A binder for this site on the HEPN domain-containing protein from Lactobacillaceae faced a problem of mixed chemistry. Aliphatic and aromatic side chains lay among polar and charged ones on a largely helical surface, and covering the former risked cutting the latter off from water. The starting design was a helical minibinder of 83 residues. All structures and binding outcomes described here were computed, and none was measured.

Target sequence: MDLTKYRIDPAKFALACVHSSPDLTTQDKLRVYKEAYEEALTFYHQIQTAVINKGRSKEDHSLKEMGDFFDLKN

Starting binder sequence: SLSPEEKLIHKLHRKFIAKALKLIAPSYKKEAADIQELIDVLTSDDPDIDYDAALKDLKDLINKIIKNNPSRKDSVLEVMRQP

Predicted complex (target, then binder):
Amino acid sequence: MDLTKYRIDPAKFALACVHSSPDLTTQDKLRVYKEAYEEALTFYHQIQTAVINKGRSKEDHSLKEMGDFFDLKN
Amino acid sequence: SLSPEEKLIHKLHRKFIAKALKLIAPSYKKEAADIQELIDVLTSDDPDIDYDAALKDLKDLINKIIKNNPSRKDSVLEVMRQP
């Protein structure tokens, strides 16, 4: 599976979302940046998980790894 | 036919596109109806929906937004995750 079609740079994506929305206050720009960054990172991890499951067919292991990533979230 | 993993990847990609449209939608009042219609199609679980046609409609929507807002061309193209 070629993942390069779905590769995304979360910072570049988040800046593009902010630049596409020029009428925002500074606080709204920060909110849009954070939301966009998190969505892009989530999407990338979801794609990686889907590819790993193709190779191993072990969905339970993928859920455990995802839980470990959330261990540090505020 | 698509494998289960390829079907999941395509569904994840459509949902991400819909999220991107939701993030920028407030800035594009002239295109709002088109944006909302496309969001609804991309997030639908209806198996009869032609998602290839929906992605073509996305390209047409992007071009309309850029035509109406030429200074935002590069940012809009990046938001839509164009390869």

Each candidate was made from, and compared with, the best design up to that point, termed the template. Residues belong to the binder unless assigned to the target.

## Candidate 1

The variant with asparagine in place of Leu12 and lysine in place of Leu23 was predicted to be strongly affinity-lowering. Both leucines lay in helix 1, Leu12 against target Phe43, Gln46 and Ile47, and Leu23 against target Ala36. No reliable bound arrangement emerged. Polar groups probably suited these largely nonpolar patches poorly, although neither mutation could be singled out.

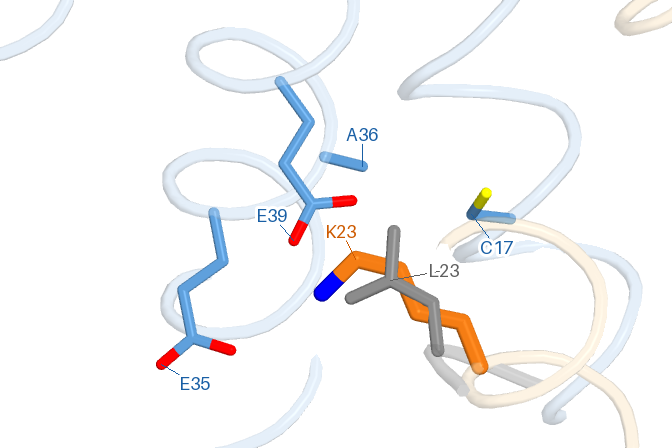
Lysine (orange) in place of Leu23 (gray), with target Cys17, Glu35, Ala36 and Glu39 in blue. Here and below, any dashes link polar atoms that lie close in one sampled model; the description keeps to bonds found in a majority of the models.

## Candidate 2

Valine in place of His13 and asparagine in place of Phe16 rendered the modelled binder far less sticky toward the target. In helix 1, His13 had touched target Tyr6 and Phe43, while Phe16 had nestled among target Ile8, Phe13, Glu39, Ala40 and Phe43. The binder's placement became uncertain, plausibly because both rings had been withdrawn from an aromatic surface.

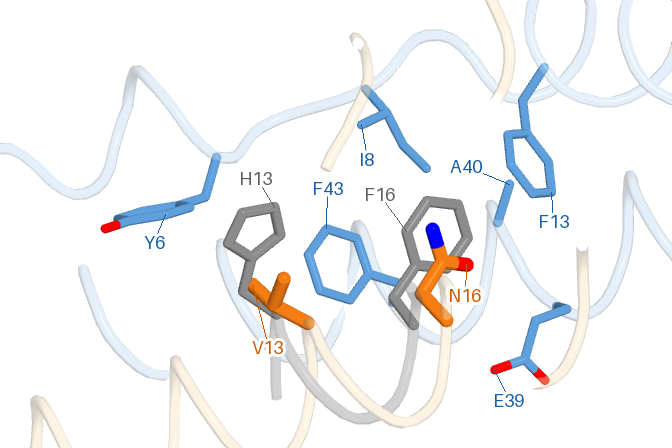
Valine in place of His13 and asparagine in place of Phe16, with target Tyr6, Phe13 and Phe43.

## Candidate 3

With arginine in place of Ser75, the binder was expected to perform worse than the template. This helix 4 serine had contacted target Ala16, His19 and Ser20, hydrogen-bonding to the last. Arginine formed hydrogen bonds involving backbone atoms with target His19 and Ser20 but left target Ala16, suggesting that a long side chain fitted less well.

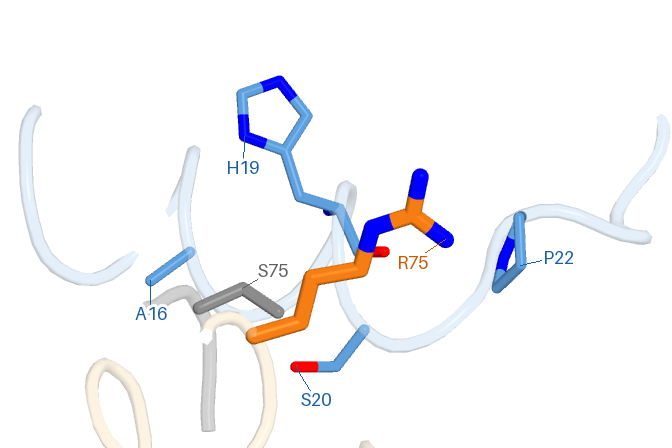
Arginine in place of Ser75, with target Ala16, His19, Ser20 and Pro22.

## Candidate 4

Leucine in place of Val79 hurt predicted binding. This helix 4 position kept target Ala16 but exchanged target Cys17 for Phe13. Gln82 also reached target Phe13, while Ser75 lost its packing against target Ala16 and Ser20. The extra carbon may have nudged the helix out of position.

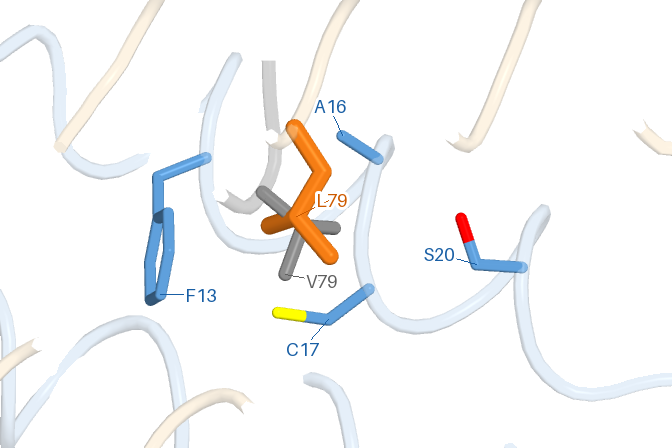
Leucine in place of Val79, with target Phe13, Ala16, Cys17 and Ser20.

## Candidate 5

Lysine in place of Val41 was computed to be roughly affinity-preserving. Neither residue at this helix 2 position consistently touched the target, and a new contact between Ile24 and target Cys17 brought no evident benefit. The starting design remained the template.

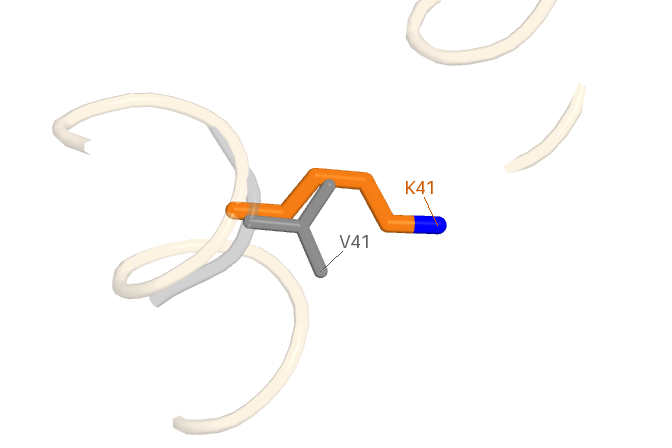
Lysine in place of Val41, with no target residue near enough to draw.

## Candidate 6

Leucine in place of Ile9 and valine in place of Ile62 made the binder stickier in the prediction. Leu9, in helix 1, met target Met1, Tyr6 and Ile47 just as isoleucine had, and position 62, in helix 3, had no steady partner before or after. The contacts therefore did not explain the gain. Both mutations entered the template.

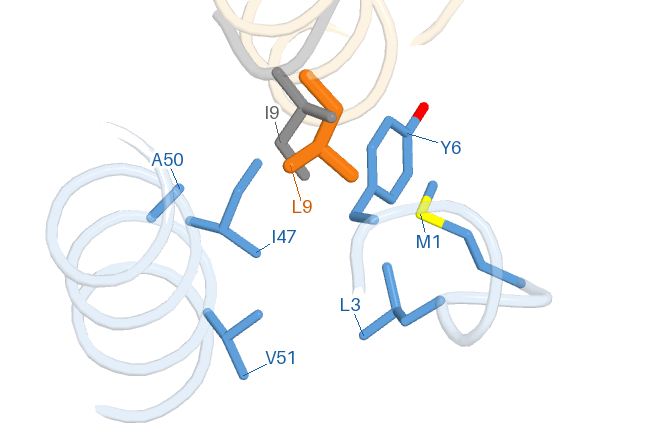
Leucine in place of Ile9, with target Met1, Tyr6 and Ile47.

## Candidate 7

The candidate with phenylalanine in place of Leu12 and histidine in place of Phe16 was predicted to perform far worse than the template. Leu12 had rested on target Gln46 and Ile47, and Phe16 in the patch around target Phe13 and Phe43. No dependable complex was obtained. Crowding at position 12, a more polar ring at 16, or both could have been responsible.

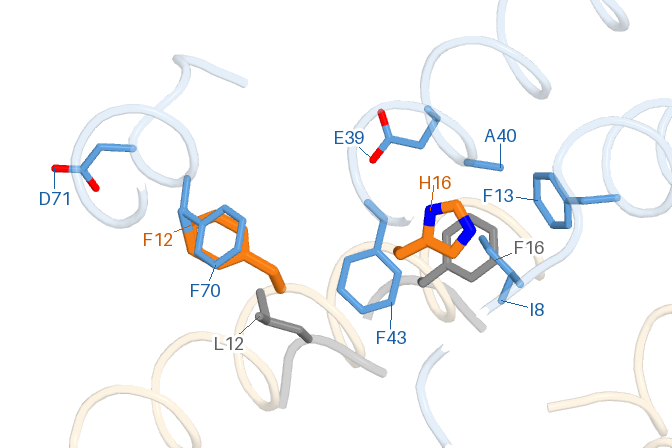
Phenylalanine in place of Leu12 and histidine in place of Phe16, with target Ile8, Phe13 and Phe43.

## Candidate 8

Phenylalanine in place of both Leu9 and Leu23 hurt modelled binding. Each ring kept the leucine's partners, with Phe9 adding target Leu3 and Phe23 adding target Cys17 and Glu39. Gains elsewhere included a salt bridge from Glu5 to target Lys54, but His13 lost target Tyr6. The broader contact may have come at the cost of a snug fit.

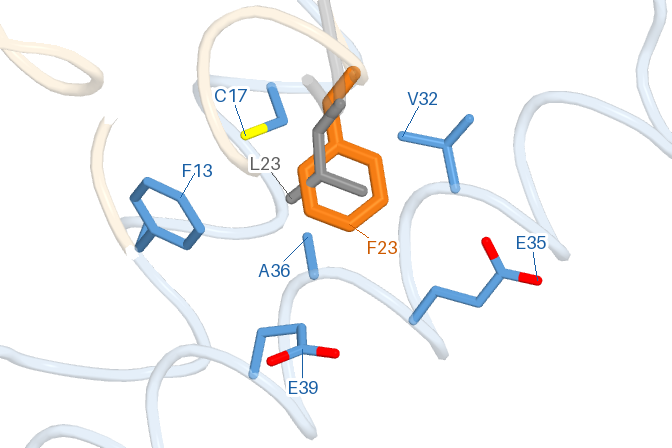
Phenylalanine in place of Leu23, with target Cys17, Glu35, Ala36 and Glu39.

## Candidate 9

Glycine in place of Leu23 was predicted to be strongly affinity-lowering. Leucine had covered target Glu35 and Ala36, and without it the binder could not be placed with confidence. Glycine offers no side chain for packing and tends to destabilize helices, and either property could have contributed.

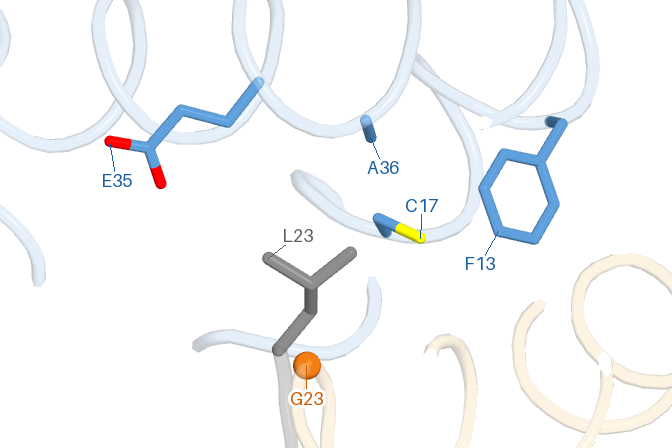
Glycine in place of Leu23, with target Phe13, Cys17, Glu35 and Ala36.

## Candidate 10

Lysine in place of Arg72 rendered the modelled binder stickier toward the target. The loop arginine had leaned on target Pro22. Lysine kept that contact, added target Ser20 and hydrogen-bonded to the backbone of target His19. These gains apparently outweighed the loss of hydrogen bonds from Ser75 and the Val76 backbone to target Ser20. This candidate became the template.

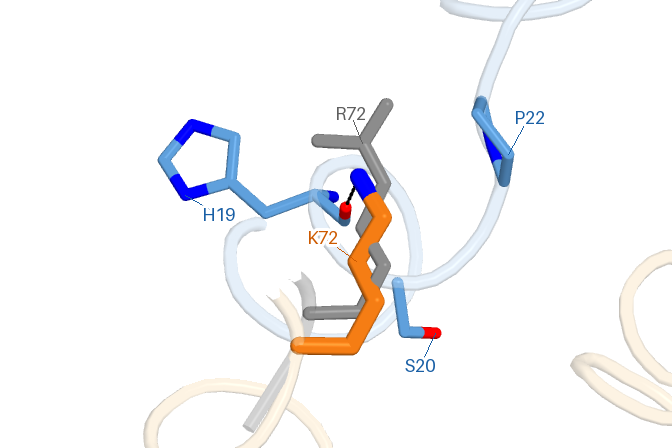
Lysine in place of Arg72, with target His19, Ser20 and Pro22.

## Candidate 11

With aspartate in place of Ser71, arginine in place of Lys72 and alanine in place of Ser75, the binder was expected to outperform the template. Arg72 kept target Pro22, moved the hydrogen bond from the backbone of target His19 to that of Ser20, and formed a salt bridge with target Asp23. Ala75 retained target His19 and Ser20 but not Ala16, and loop position 71 still had no steady partner. Because the original Arg72 had lacked that salt bridge, its new neighbors may have helped orient it. All three mutations were carried forward, their separate contributions unresolved.

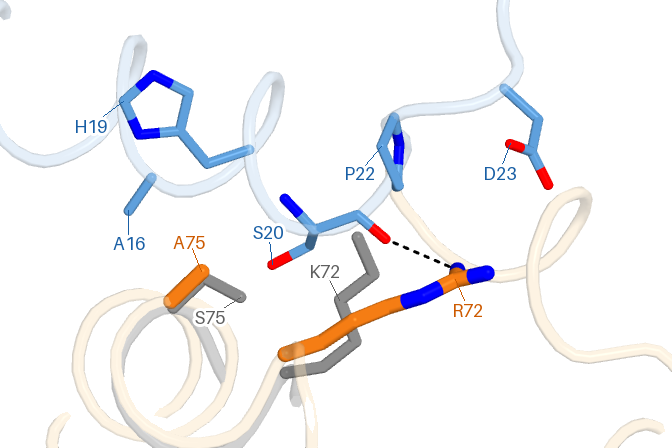
Arginine in place of Lys72 and alanine in place of Ser75, with target His19, Ser20, Pro22 and Asp23.

## Candidate 12

Leucine in place of Glu6, alanine in place of Leu9 and methionine in place of Lys19, all in helix 1, together hurt predicted binding. Position 6 only grazed the target in either form. Ala9 fell short of target Ile47, and Met19 touched target Glu39 without lysine's salt bridge. Arg81 also approached the like charge of target Lys12. Lost packing and poorer charge pairing were both plausible causes.

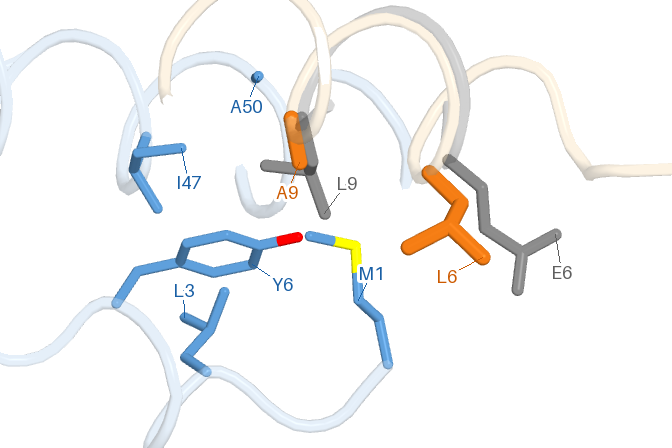
Leucine in place of Glu6 and alanine in place of Leu9, with target Met1, Tyr6 and Ile47.

## Candidate 13

The combination of phenylalanine in place of Leu23, glutamine in place of Tyr51 and leucine in place of Ala75 was computed to be affinity-lowering. Phe23 spread from target Ala36 to Cys17, Glu35 and Glu39, while position 51, in helix 3, gave up faint contact with target Lys5 and Tyr6. Leu75 lost target Ser20, whose backbone now hydrogen-bonded to Ser27 instead of Tyr28 and Arg72. Added bulk may have disturbed this network.

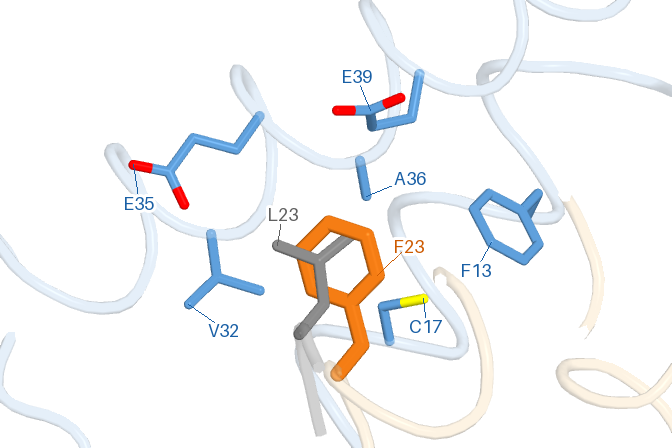
Phenylalanine in place of Leu23, with target Cys17, Glu35, Ala36 and Glu39.

## Candidate 14

Arginine in place of Lys19 and phenylalanine in place of Tyr28 left the binder less sticky in the prediction. Arg19 preserved the salt bridge with target Glu39. Phe28, in a loop, still touched target Ser20 but no longer hydrogen-bonded to its backbone. The missing hydroxyl was a plausible, though not isolated, cause, and new packing by Leu23, Ile24 and Arg72 did not compensate.

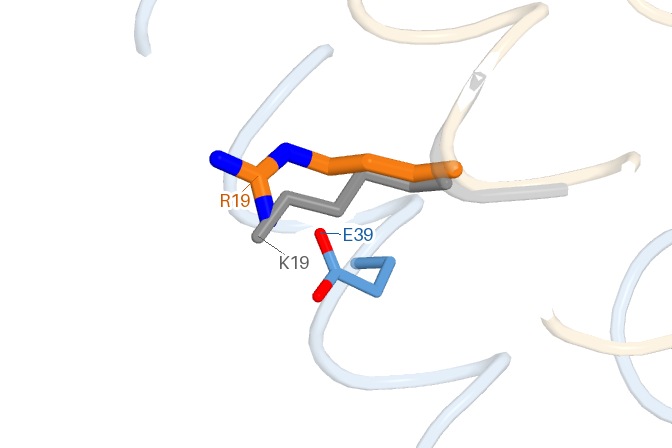
Arginine in place of Lys19, with target Glu39.

## Candidate 15

The candidate with isoleucine in place of Ala20 was predicted to perform far worse than the template. Both residues at this helix 1 position met target Phe13, so the contacts alone gave no explanation. There may have been too little room for a branched side chain.

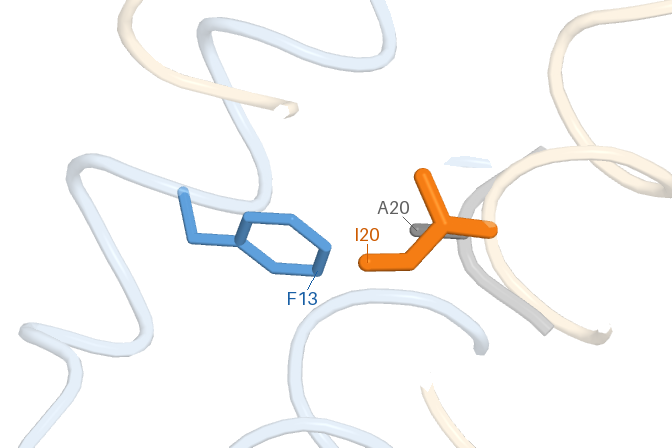
Isoleucine in place of Ala20, with target Phe13.

## Candidate 16

Glutamate in place of Leu23 severely hurt computed binding. The side chain traded target Ala36 for Cys17 and brought a negative charge close to target Glu35. Elsewhere, Ala75 lost target Ser20, and Glu78 lost its salt bridge with target Lys12. Repulsion probably compounded the loss of leucine's nonpolar fit.

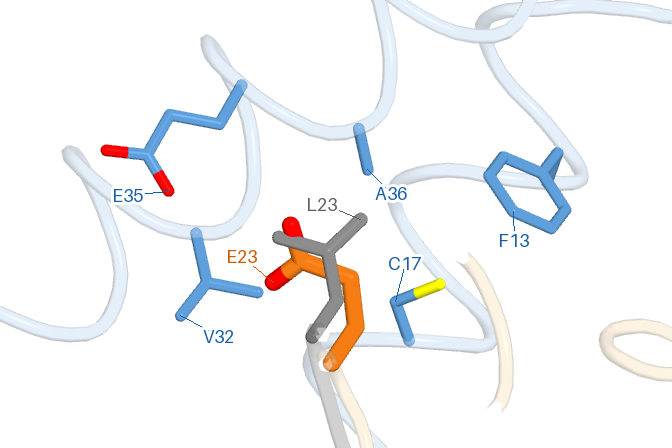
Glutamate in place of Leu23, with target Cys17, Glu35 and Ala36.

## Candidate 17

Glutamine in place of Lys15 was predicted to be roughly affinity-preserving. Although the position lay in helix 1, neither side chain engaged the target steadily, which probably explained the tolerance. The mutation was not retained.

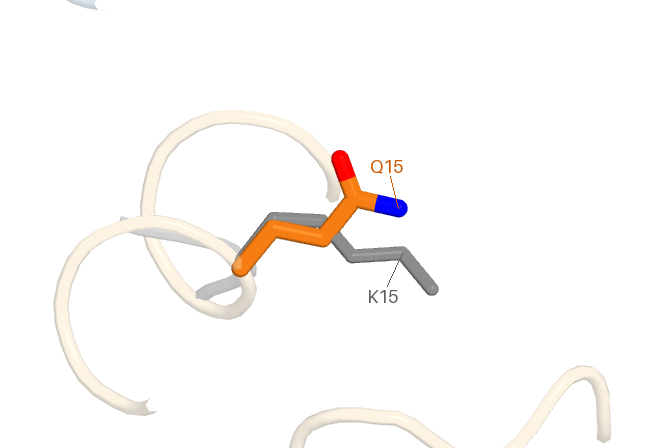
Glutamine in place of Lys15, with no target residue near enough to draw.

## Final design and site preferences

Candidate 11 was the best design overall, with a confidently modelled interface and far better predicted binding than the start. It carried leucine in place of Ile9, valine in place of Ile62, aspartate in place of Ser71 and alanine in place of Ser75, with Arg72 restored.

Final binder sequence: SLSPEEKLLHKLHRKFIAKALKLIAPSYKKEAADIQELIDVLTSDDPDIDYDAALKDLKDLVNKIIKNNPDRKDAVLEVMRQP

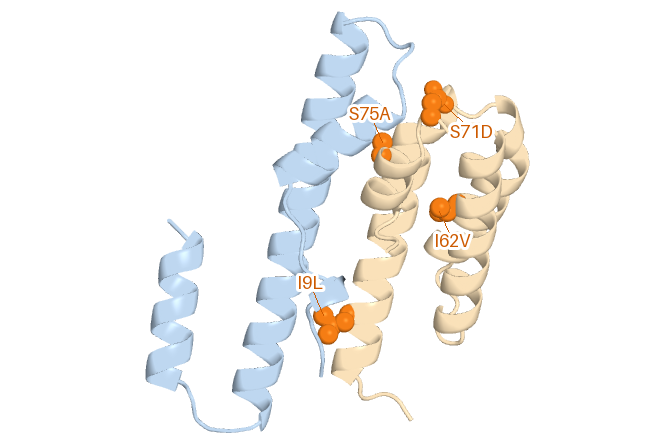
The final complex, with the target pale blue, the binder pale orange and side chains differing from the start as orange spheres.

The predictions favored a closely fitted, mostly nonpolar face on helix 1: leucines at positions 9 and 12 around target Ile47, Phe16 among target Ile8, Phe13 and Phe43, a small Ala20 against target Phe13, and Leu23 on target Ala36. In helix 4, they favored compact residues, Ala75 and Val79, along the stretch from target Ala16 to Ser20. The favored polar arrangement paired Lys19, Arg72 and Glu78 with target Glu39, Asp23 and Lys12, respectively, while Tyr28 and Arg72 hydrogen-bonded to the backbone of target Ser20. Position 72 appeared to depend on context, since lysine was preferred to arginine alongside Ser71 and Ser75.

The clearest changes to avoid, each unfavorable alone in the predictions, were isoleucine at position 20, glycine or glutamate at 23, arginine at 75 and leucine at 79. Evidence from combined mutations also argued against polar residues at 12 and 16, aromatic enlargement of the interface leucines, and removal of the Lys19 charge or the Tyr28 hydroxyl.